How can a small helical binder cover a surface that mixes nonpolar and charged side chains? The target, a DUF559 domain-containing protein from an Actinomycetes bacterium, offers helices bearing leucine, isoleucine and tryptophan, bordered by aspartates and arginines. A partner must bury the first group without stranding the charges of the second. No binding has been measured here, and every structure and effect described comes from computational prediction.

Target sequence: MTSLARTIVDIARTCDLPTALVAAESALSQDLVQRGDWDEVLDQLPRWPGVNLAQRSLELATPDCADPLLSWCRGLFLTLGLPNPLCAVSVSHQEHAVGRFDFVWPDQAVMVMLDRTDATTEVQLRRLRDLRKQEDLMRMQGYIVLTVTTHELIHQARDVVARINAALTRAAA

Starting binder, 78 residues: MDEDALEEFKKSYKEAMKRMKSDSSPESLIKSFADGVQDYVKAALYYDEDSEEYKEAKDIMQEFMNEFFKKIEELLER

Co-folded model of the target and the binder:
Amino acid sequence: MTSLARTIVDIARTCDLPTALVAAESALSQDLVQRGDWDEVLDQLPRWPGVNLAQRSLELATPDCADPLLSWCRGLFLTLGLPNPLCAVSVSHQEHAVGRFDFVWPDQAVMVMLDRTDATTEVQLRRLRDLRKQEDLMRMQGYIVLTVTTHELIHQARDVVARINAALTRAAA
Amino acid sequence: MDEDALEEFKKSYKEAMKRMKSDSSPESLIKSFADGVQDYVKAALYYDEDSEEYKEAKDIMQEFMNEFFKKIEELLER
């Protein structure tokens, strides 16, 4: 426990934000640590290299993101200057769950969905159809819905962030 | 294709675990962890959220993180 909190602080001091969020959010979502645990560690290391960065990084960690891929992507978006989104958002309509959305900026009514490339089975195709219906409901509520492919995220991250940022700016106008 | 990415991740995971077993420095173990995160992301981005491949990659990553956490705890107990 104390050693895990120290390890997470050491990751946050020495690794990039995406990696730090993967570790911290995994531990938070599994109830292996609480924020107080690494706050104590940070108090003991006030002059170690990277301590201020680690504190800022760990303030961004949330127990609500239990998917390491989403933790990593959120860390990438924040590193590249986007405002902090909600991740893994569950939406209900008329007391029924509508769906789970990857990233949402509710104040600007913008959402981003990751488009993974392996939907070929009947189950996967039905899920894709349901997802499209959910996206259309959000568009009818005024949301800008962007889809980001694996290729874009890996090879064109700056372009992805520019697209998202443009959507966020237009919504504010 | 999809199975190839998962198999490459499994191979990388086994190599990372071997390095962690033979290496006791905190800096080296943290580097091995960061490398494992990158390998996971590369594999996981190929698979649909509901696919068996994604569920397996996610389970392997969770196992990797938990083994890393246990390894660090063992080092600090001594």

If Glu73→Val were adopted, would it be worth keeping? Yes, predicted binding improves, and this becomes the running best. In the binder's third helix, glutamate only grazes the target's Ser3, whereas valine rests against Ser3 and Leu4. A nonpolar group probably suits that leucine better, and the gain comes despite a lost salt bridge between binder Glu49 and target Arg127.

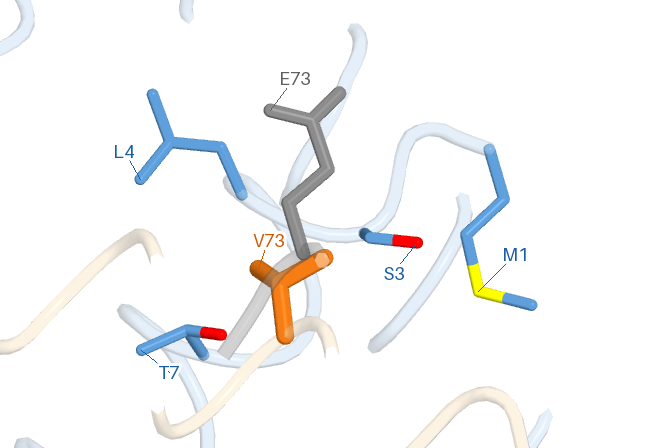
Glu73→Val near target Ser3 and Leu4, with the old side chain gray, the new one orange and target residues blue. In every panel, a dashed line is a polar contact in that particular model; the description keeps to bonds found in a majority of the models.

If the binder carried Pro26→Arg/Lys71→Arg/Ile72→Val, would it bind more strongly? Yes, according to the model, and all three are carried forward. Pro26 has no lasting contact, but arginine at this second-helix position forms a salt bridge with the target's Asp10 and a hydrogen bond to Thr7, despite the like charge of nearby Arg6. Val72 keeps isoleucine's contact with target Thr7 and adds Ser3 and Leu4, while position 71 stays off the interface. The credit cannot be divided.

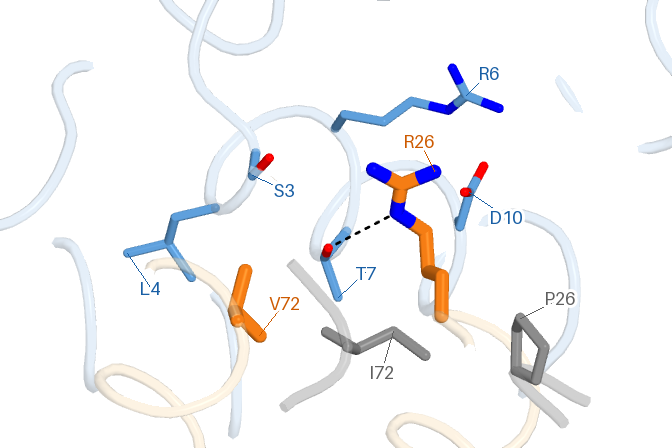
Pro26→Arg and Ile72→Val with target Ser3, Leu4, Arg6, Thr7 and Asp10.

Is Asp48→Ser a neutral change? No, it is predicted to be detrimental and is dropped. This binder loop residue trades packing against the target's Thr117 for a hydrogen bond to Gln124 and a main-chain one with Arg116. The contacts do not explain the decline.

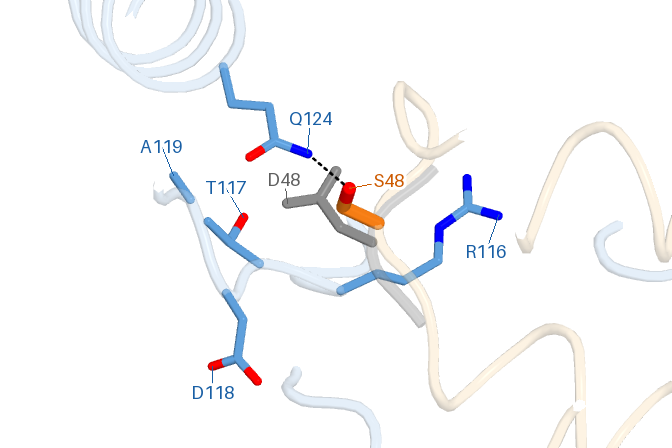
Asp48→Ser beside target Arg116, Thr117 and Gln124.

Would Val37→Leu/Leu45→Ser be worth keeping? No, modelled binding declines sharply. Both lie in the binder's second helix. Leu37 extends from the target's Val22 to Thr19 and Trp72. Ser45 gives up leucine's packing on target Leu69, Thr150, Leu153 and Ile154 and only brushes His151 and Ile154. Extra bulk at 37 may shift the fit, but this step does not separate the mutations.

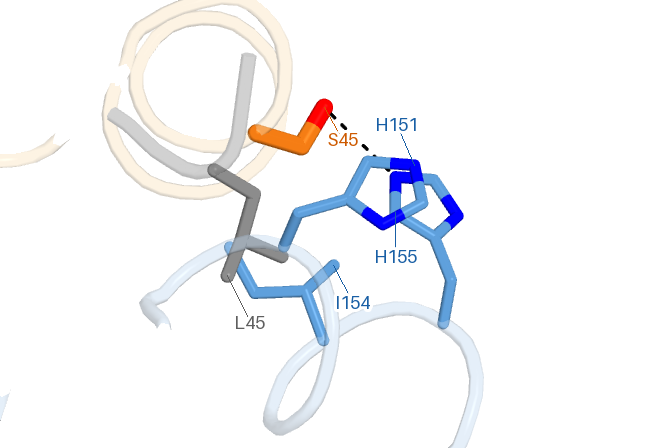
Leu45→Ser near target His151, Ile154 and His155, with the old binder laid onto the new pose.

With Val41→Gln/Glu49→Gln, would binding get stronger? No, it is expected to weaken. Gln41 still meets the target's Trp72, but brings a polar amide to an aromatic surface. In the binder's loop, Gln49 exchanges a salt bridge with target Arg116 for a hydrogen bond to Asp102 and contact with Leu69 and Leu114. Either the added polarity or the missing charge could be the cost.

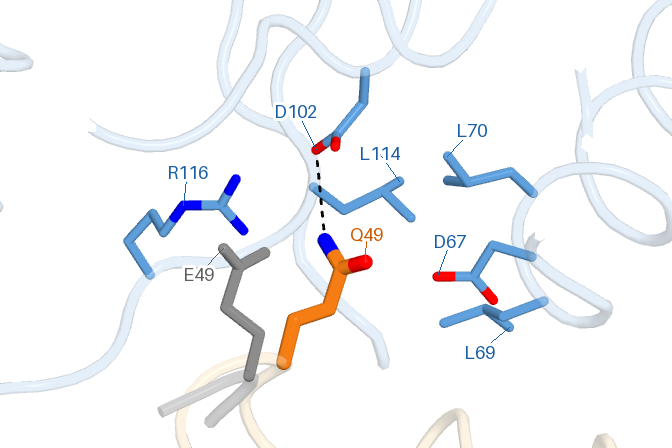
Glu49→Gln among target Leu69, Asp102, Leu114 and Arg116.

Is Arg26→Lys/Phe33→Leu/Glu49→Asp neutral for binding? No, the prediction is much worse. Lys26 and Asp49 preserve the salt bridges to the target's Asp10 and Arg116, but lysine lacks the hydrogen bond to Thr7. In the second helix, Phe33 spans target Ile11, Thr19 and Ala23, while leucine reaches only Ile11. Matching charge and hydrophobicity is apparently not enough when shape changes.

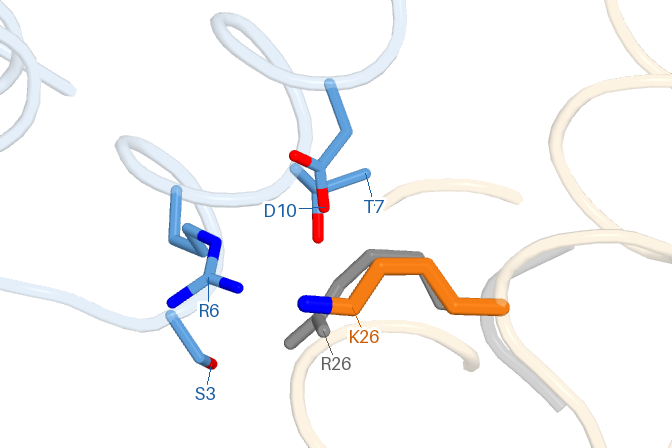
Arg26→Lys with target Arg6, Thr7 and Asp10.

If Tyr46→Gln/Gln62→Thr/Phe69→Glu were adopted, would it be worth keeping? No, computed binding falls steeply. Binder positions 46 and 62 are marginal contacts at most, before and after. Phe69, in the third helix, lies against the target's Leu4, Ser26, Ala27 and Leu32, and glutamate retains only Leu4. Putting a charge into this largely nonpolar hollow is the likeliest cause.

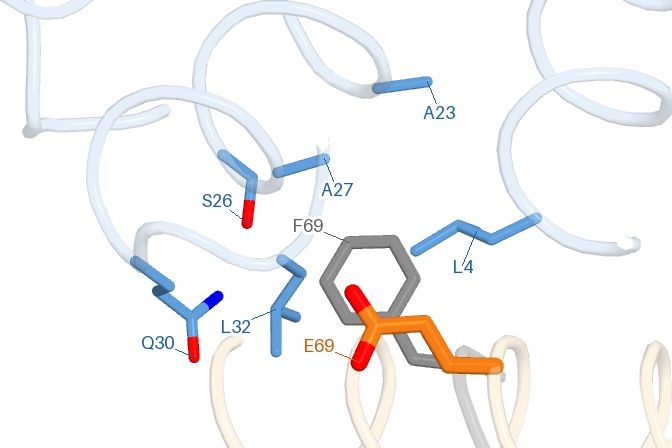
Phe69→Glu with target Leu4, Ser26, Ala27 and Leu32.

Would Asp48→Ser/Leu76→Ala/Glu77→Asn strengthen binding? No, predicted binding stays about the same, and the running best stands. This time Ser48 keeps contact with the target's Thr117 while bonding to the main chain of Arg116. Near the binder's C-terminus, Ala76 and Asn77 give up hydrogen bonds to target Ser3, which suggests those bonds are dispensable.

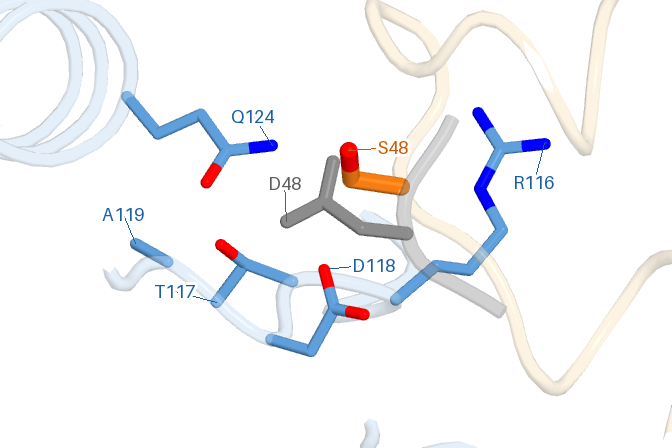
Asp48→Ser with target Arg116 and Thr117.

Is Arg26→Ala/Val41→Glu/Leu45→Arg a neutral change? No, it is predicted to be highly detrimental, and the model cannot place the binder reliably, so new contacts are unknown. Alanine cannot replace arginine's salt bridge to the target's Asp10. The other mutations put charges where nonpolar side chains meet target Trp72, Leu69 and Ile154. Any of these could disrupt the interface.

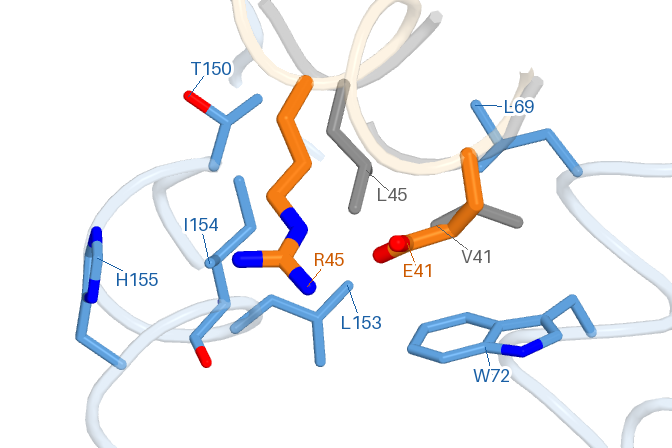
Leu45→Arg and Val41→Glu laid onto the earlier design's pose, near target Leu69, Trp72 and Ile154.

Would Leu45→Phe/Glu77→Lys be worth adopting? No, modelled binding drops a long way. Phe45 reaches the target's Leu114 but loses Ile154 and the backbone hydrogen bond to Thr150, while Lys77 lets go of Ser3. Binder Arg26 also parts from target Thr7. Since losing Glu77's contact was tolerated earlier, the bulky ring is the stronger suspect, though the charge reversal may contribute.

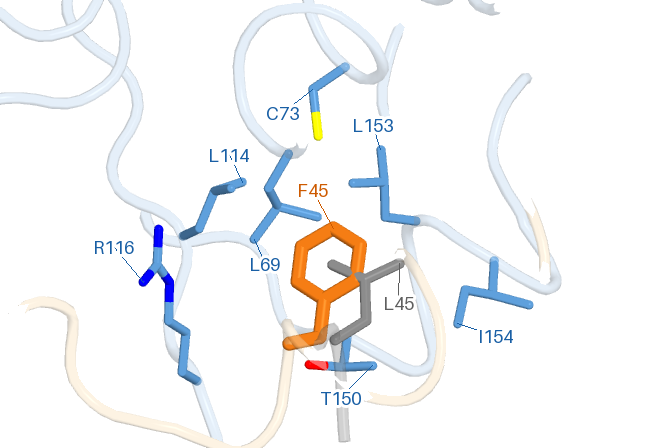
Leu45→Phe among target Leu69, Leu114, Thr150, Leu153 and Ile154.

If the binder carried Leu45→Ser/Tyr47→Phe/Asp48→Ser, would binding get stronger? Yes, it is predicted to, and this is the new running best. Ser45 leaves leucine's nonpolar partners and settles against the target's Thr150 and His151, while binder Val41 takes over contact with Ile154. Phe47, like tyrosine, only skims target Arg116. Ser48 keeps Thr117 and gains a hydrogen bond to Gln124. Both serines appeared in weaker designs, so their value seems to depend on their neighbours.

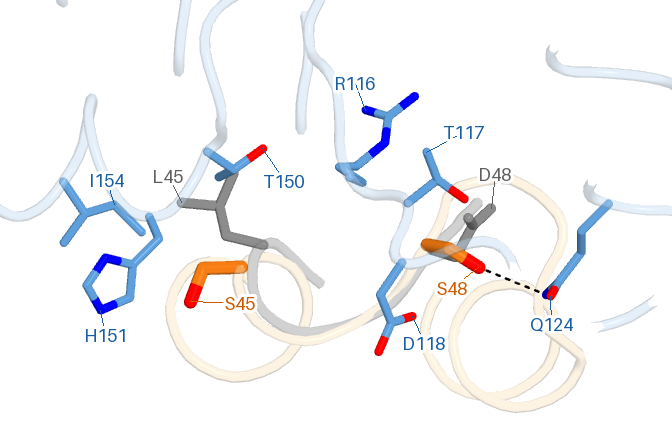
Leu45→Ser and Asp48→Ser with target Thr117, Gln124, Thr150 and His151.

Is Asp59→Ala neutral as far as binding goes? No, the model finds it detrimental. Neither side chain at this third-helix position makes lasting contact with the target, so the interface offers no explanation.

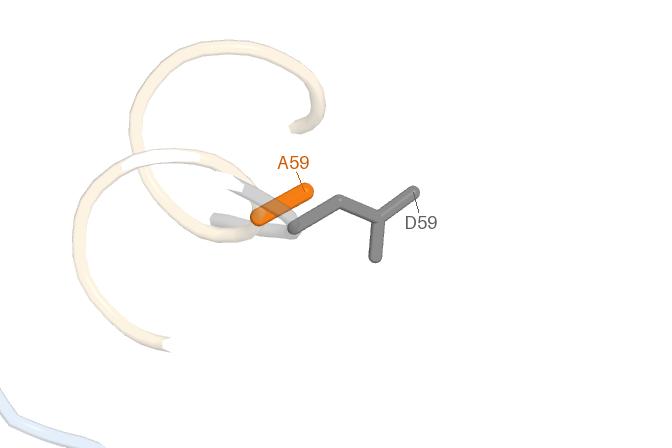
Asp59→Ala, with no target residue close enough to draw.

If Asp50→His/Lys58→Met/Asn66→Phe were adopted, would it be worth keeping? No, predicted binding declines greatly. The binder's loop residue Asp50 pairs with target Arg127, and its third-helix Lys58 with target Asp67. Histidine and methionine merely lean on Thr117 and Pro68 instead, and Phe66 finds no partner where asparagine grazed Gln30. The lost salt bridges are a plausible cause.

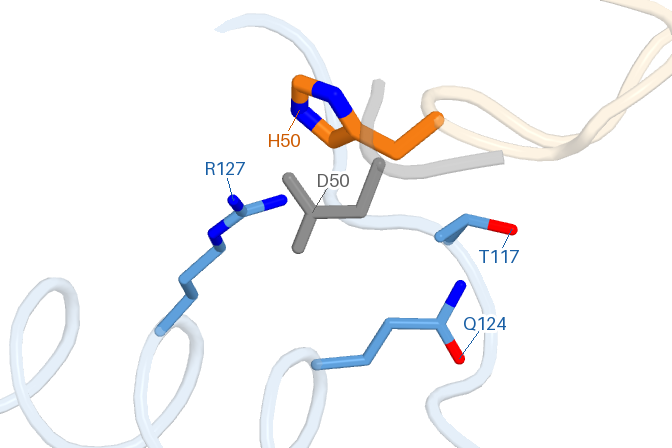
Asp50→His near target Thr117, Gln124 and Arg127.

Would Ile30→Leu/Asp50→Arg/Leu76→Ile make binding stronger? No, it is expected to weaken considerably. Arg50 faces the target's Arg127, replacing a salt bridge with like charges. In the second helix, Leu30 keeps target Asp10 and Ile11 but loses Thr7, as does binder Arg26. Position 76 remains peripheral. Repulsion and looser packing may both matter.

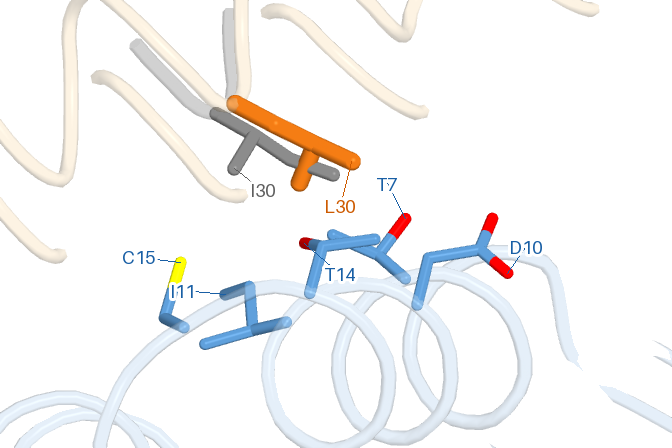
Ile30→Leu with target Thr7, Asp10 and Ile11.

Is Val72→Lys a neutral change? No, the predicted loss is large, and no trustworthy bound arrangement emerges. Valine nestles against the target's Ser3, Leu4 and Thr7. A long, charged side chain probably cannot fit there and stay hydrated. As the only mutation in this step, it marks position 72 as sensitive.

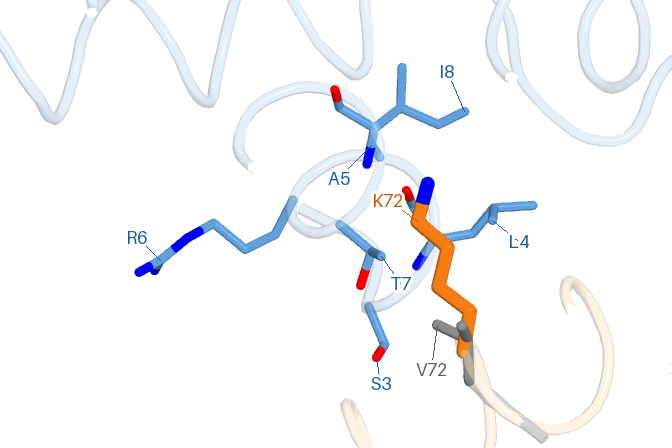
Val72→Lys laid onto the earlier design's pose, near target Ser3, Leu4 and Thr7.

Would Val41→Ile/Met65→Leu be worth keeping? Yes, computed binding improves, and both join the running best. Ile41 holds the same target partners, Trp72 and Ile154, with slightly more hydrocarbon. In the third helix, Met65 touches only target Ser26, while leucine also meets Val22 and Pro68. Fuller nonpolar packing is a likely reason, though neither mutation is tested alone.

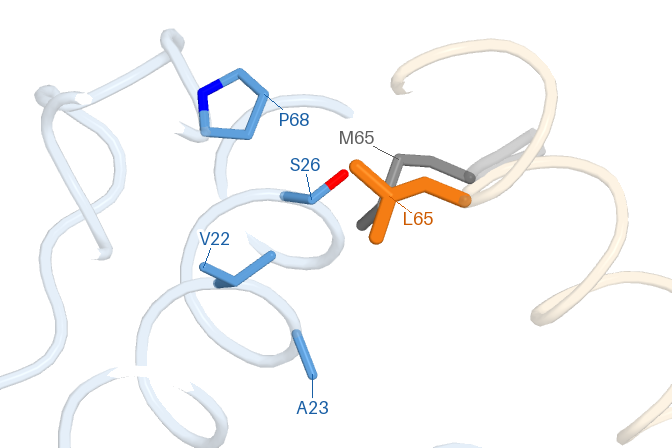
Met65→Leu with target Val22, Ser26 and Pro68.

If the binder carried Met20→Leu/Ser32→Asn/Arg78→Gln, would it bind more tightly? No, predicted binding hardly moves, so these are not kept. The positions lie in the first helix, second helix and tail, and none engages the target steadily with either side chain.

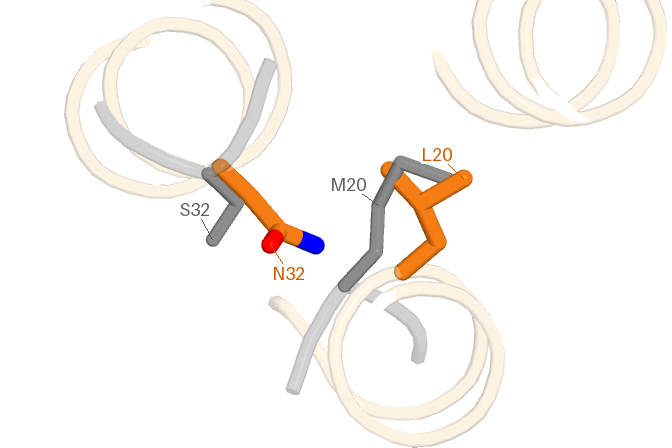
Met20→Leu and Ser32→Asn, with no target residue near enough to draw.

Is Ala34→Val/Leu65→Ala/Val72→Ile neutral for binding? No, it is modelled as strongly detrimental. Val34, like alanine, just brushes the target's Cys15 and Thr19. Ala65 loses leucine's contacts with target Val22, Ser26 and Pro68, and Ile72 loses Leu4. The gap left at 65 is the most obvious suspect, but it is not isolated.

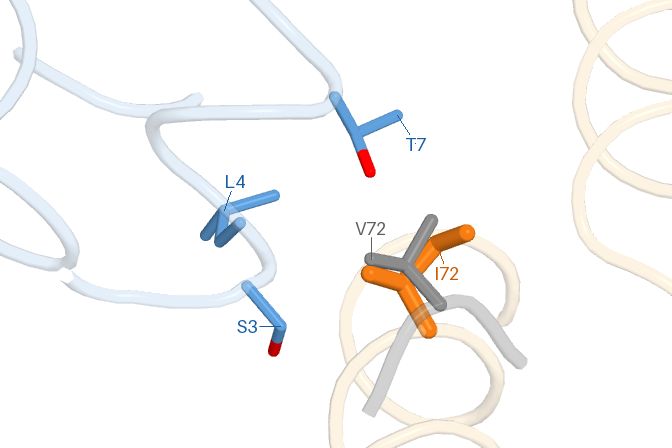
Val72→Ile with target Ser3, Leu4 and Thr7.

The best design overall is the one completed by Val41→Ile/Met65→Leu. It also carries Glu73→Val, Pro26→Arg/Lys71→Arg/Ile72→Val and Leu45→Ser/Tyr47→Phe/Asp48→Ser. It is predicted to bind far better than the start, with a confidently modelled interface.

Final binder: MDEDALEEFKKSYKEAMKRMKSDSSRESLIKSFADGVQDYIKAASYFSEDSEEYKEAKDIMQEFLNEFFKRVVELLER

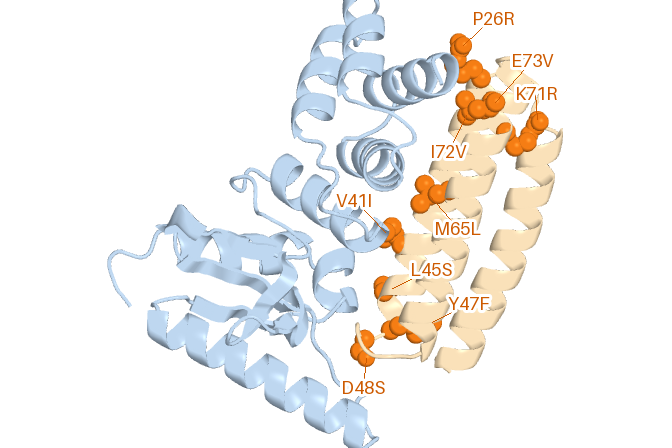
The final complex, with the target pale blue, the binder pale orange and side chains that differ from the start as orange spheres.

What does this target want from a binder? The predictions favor a well-fitted nonpolar face on the second and third helices. Binder Ile30 and Phe33 cover the target's Ile11, Ile41 meets Trp72 and Ile154, and Leu65 spans Val22 and Pro68. Phe69 and a compact Val72 gather around target Leu4, with valine preferred to glutamate at 73.

Around that face, they favor complementary charges: binder Arg26 for target Asp10, Lys58 for Asp67, and Glu49 for Arg100 and Arg116. Asp50 also stays, though in the final model it bonds to the target's backbone from Thr117 to Ala119. Serine at 45, which ends up hydrogen-bonded to target Thr150, His151 and His155, is favored alongside Phe47 and Ser48.

The predictions argue most directly against lysine at 72. With less certainty, because the mutations came in groups, they disfavor charges at 41, 45 and 69, extra bulk at 37 and 45, smaller side chains at 33 and 65, and removal of the charges at the rim.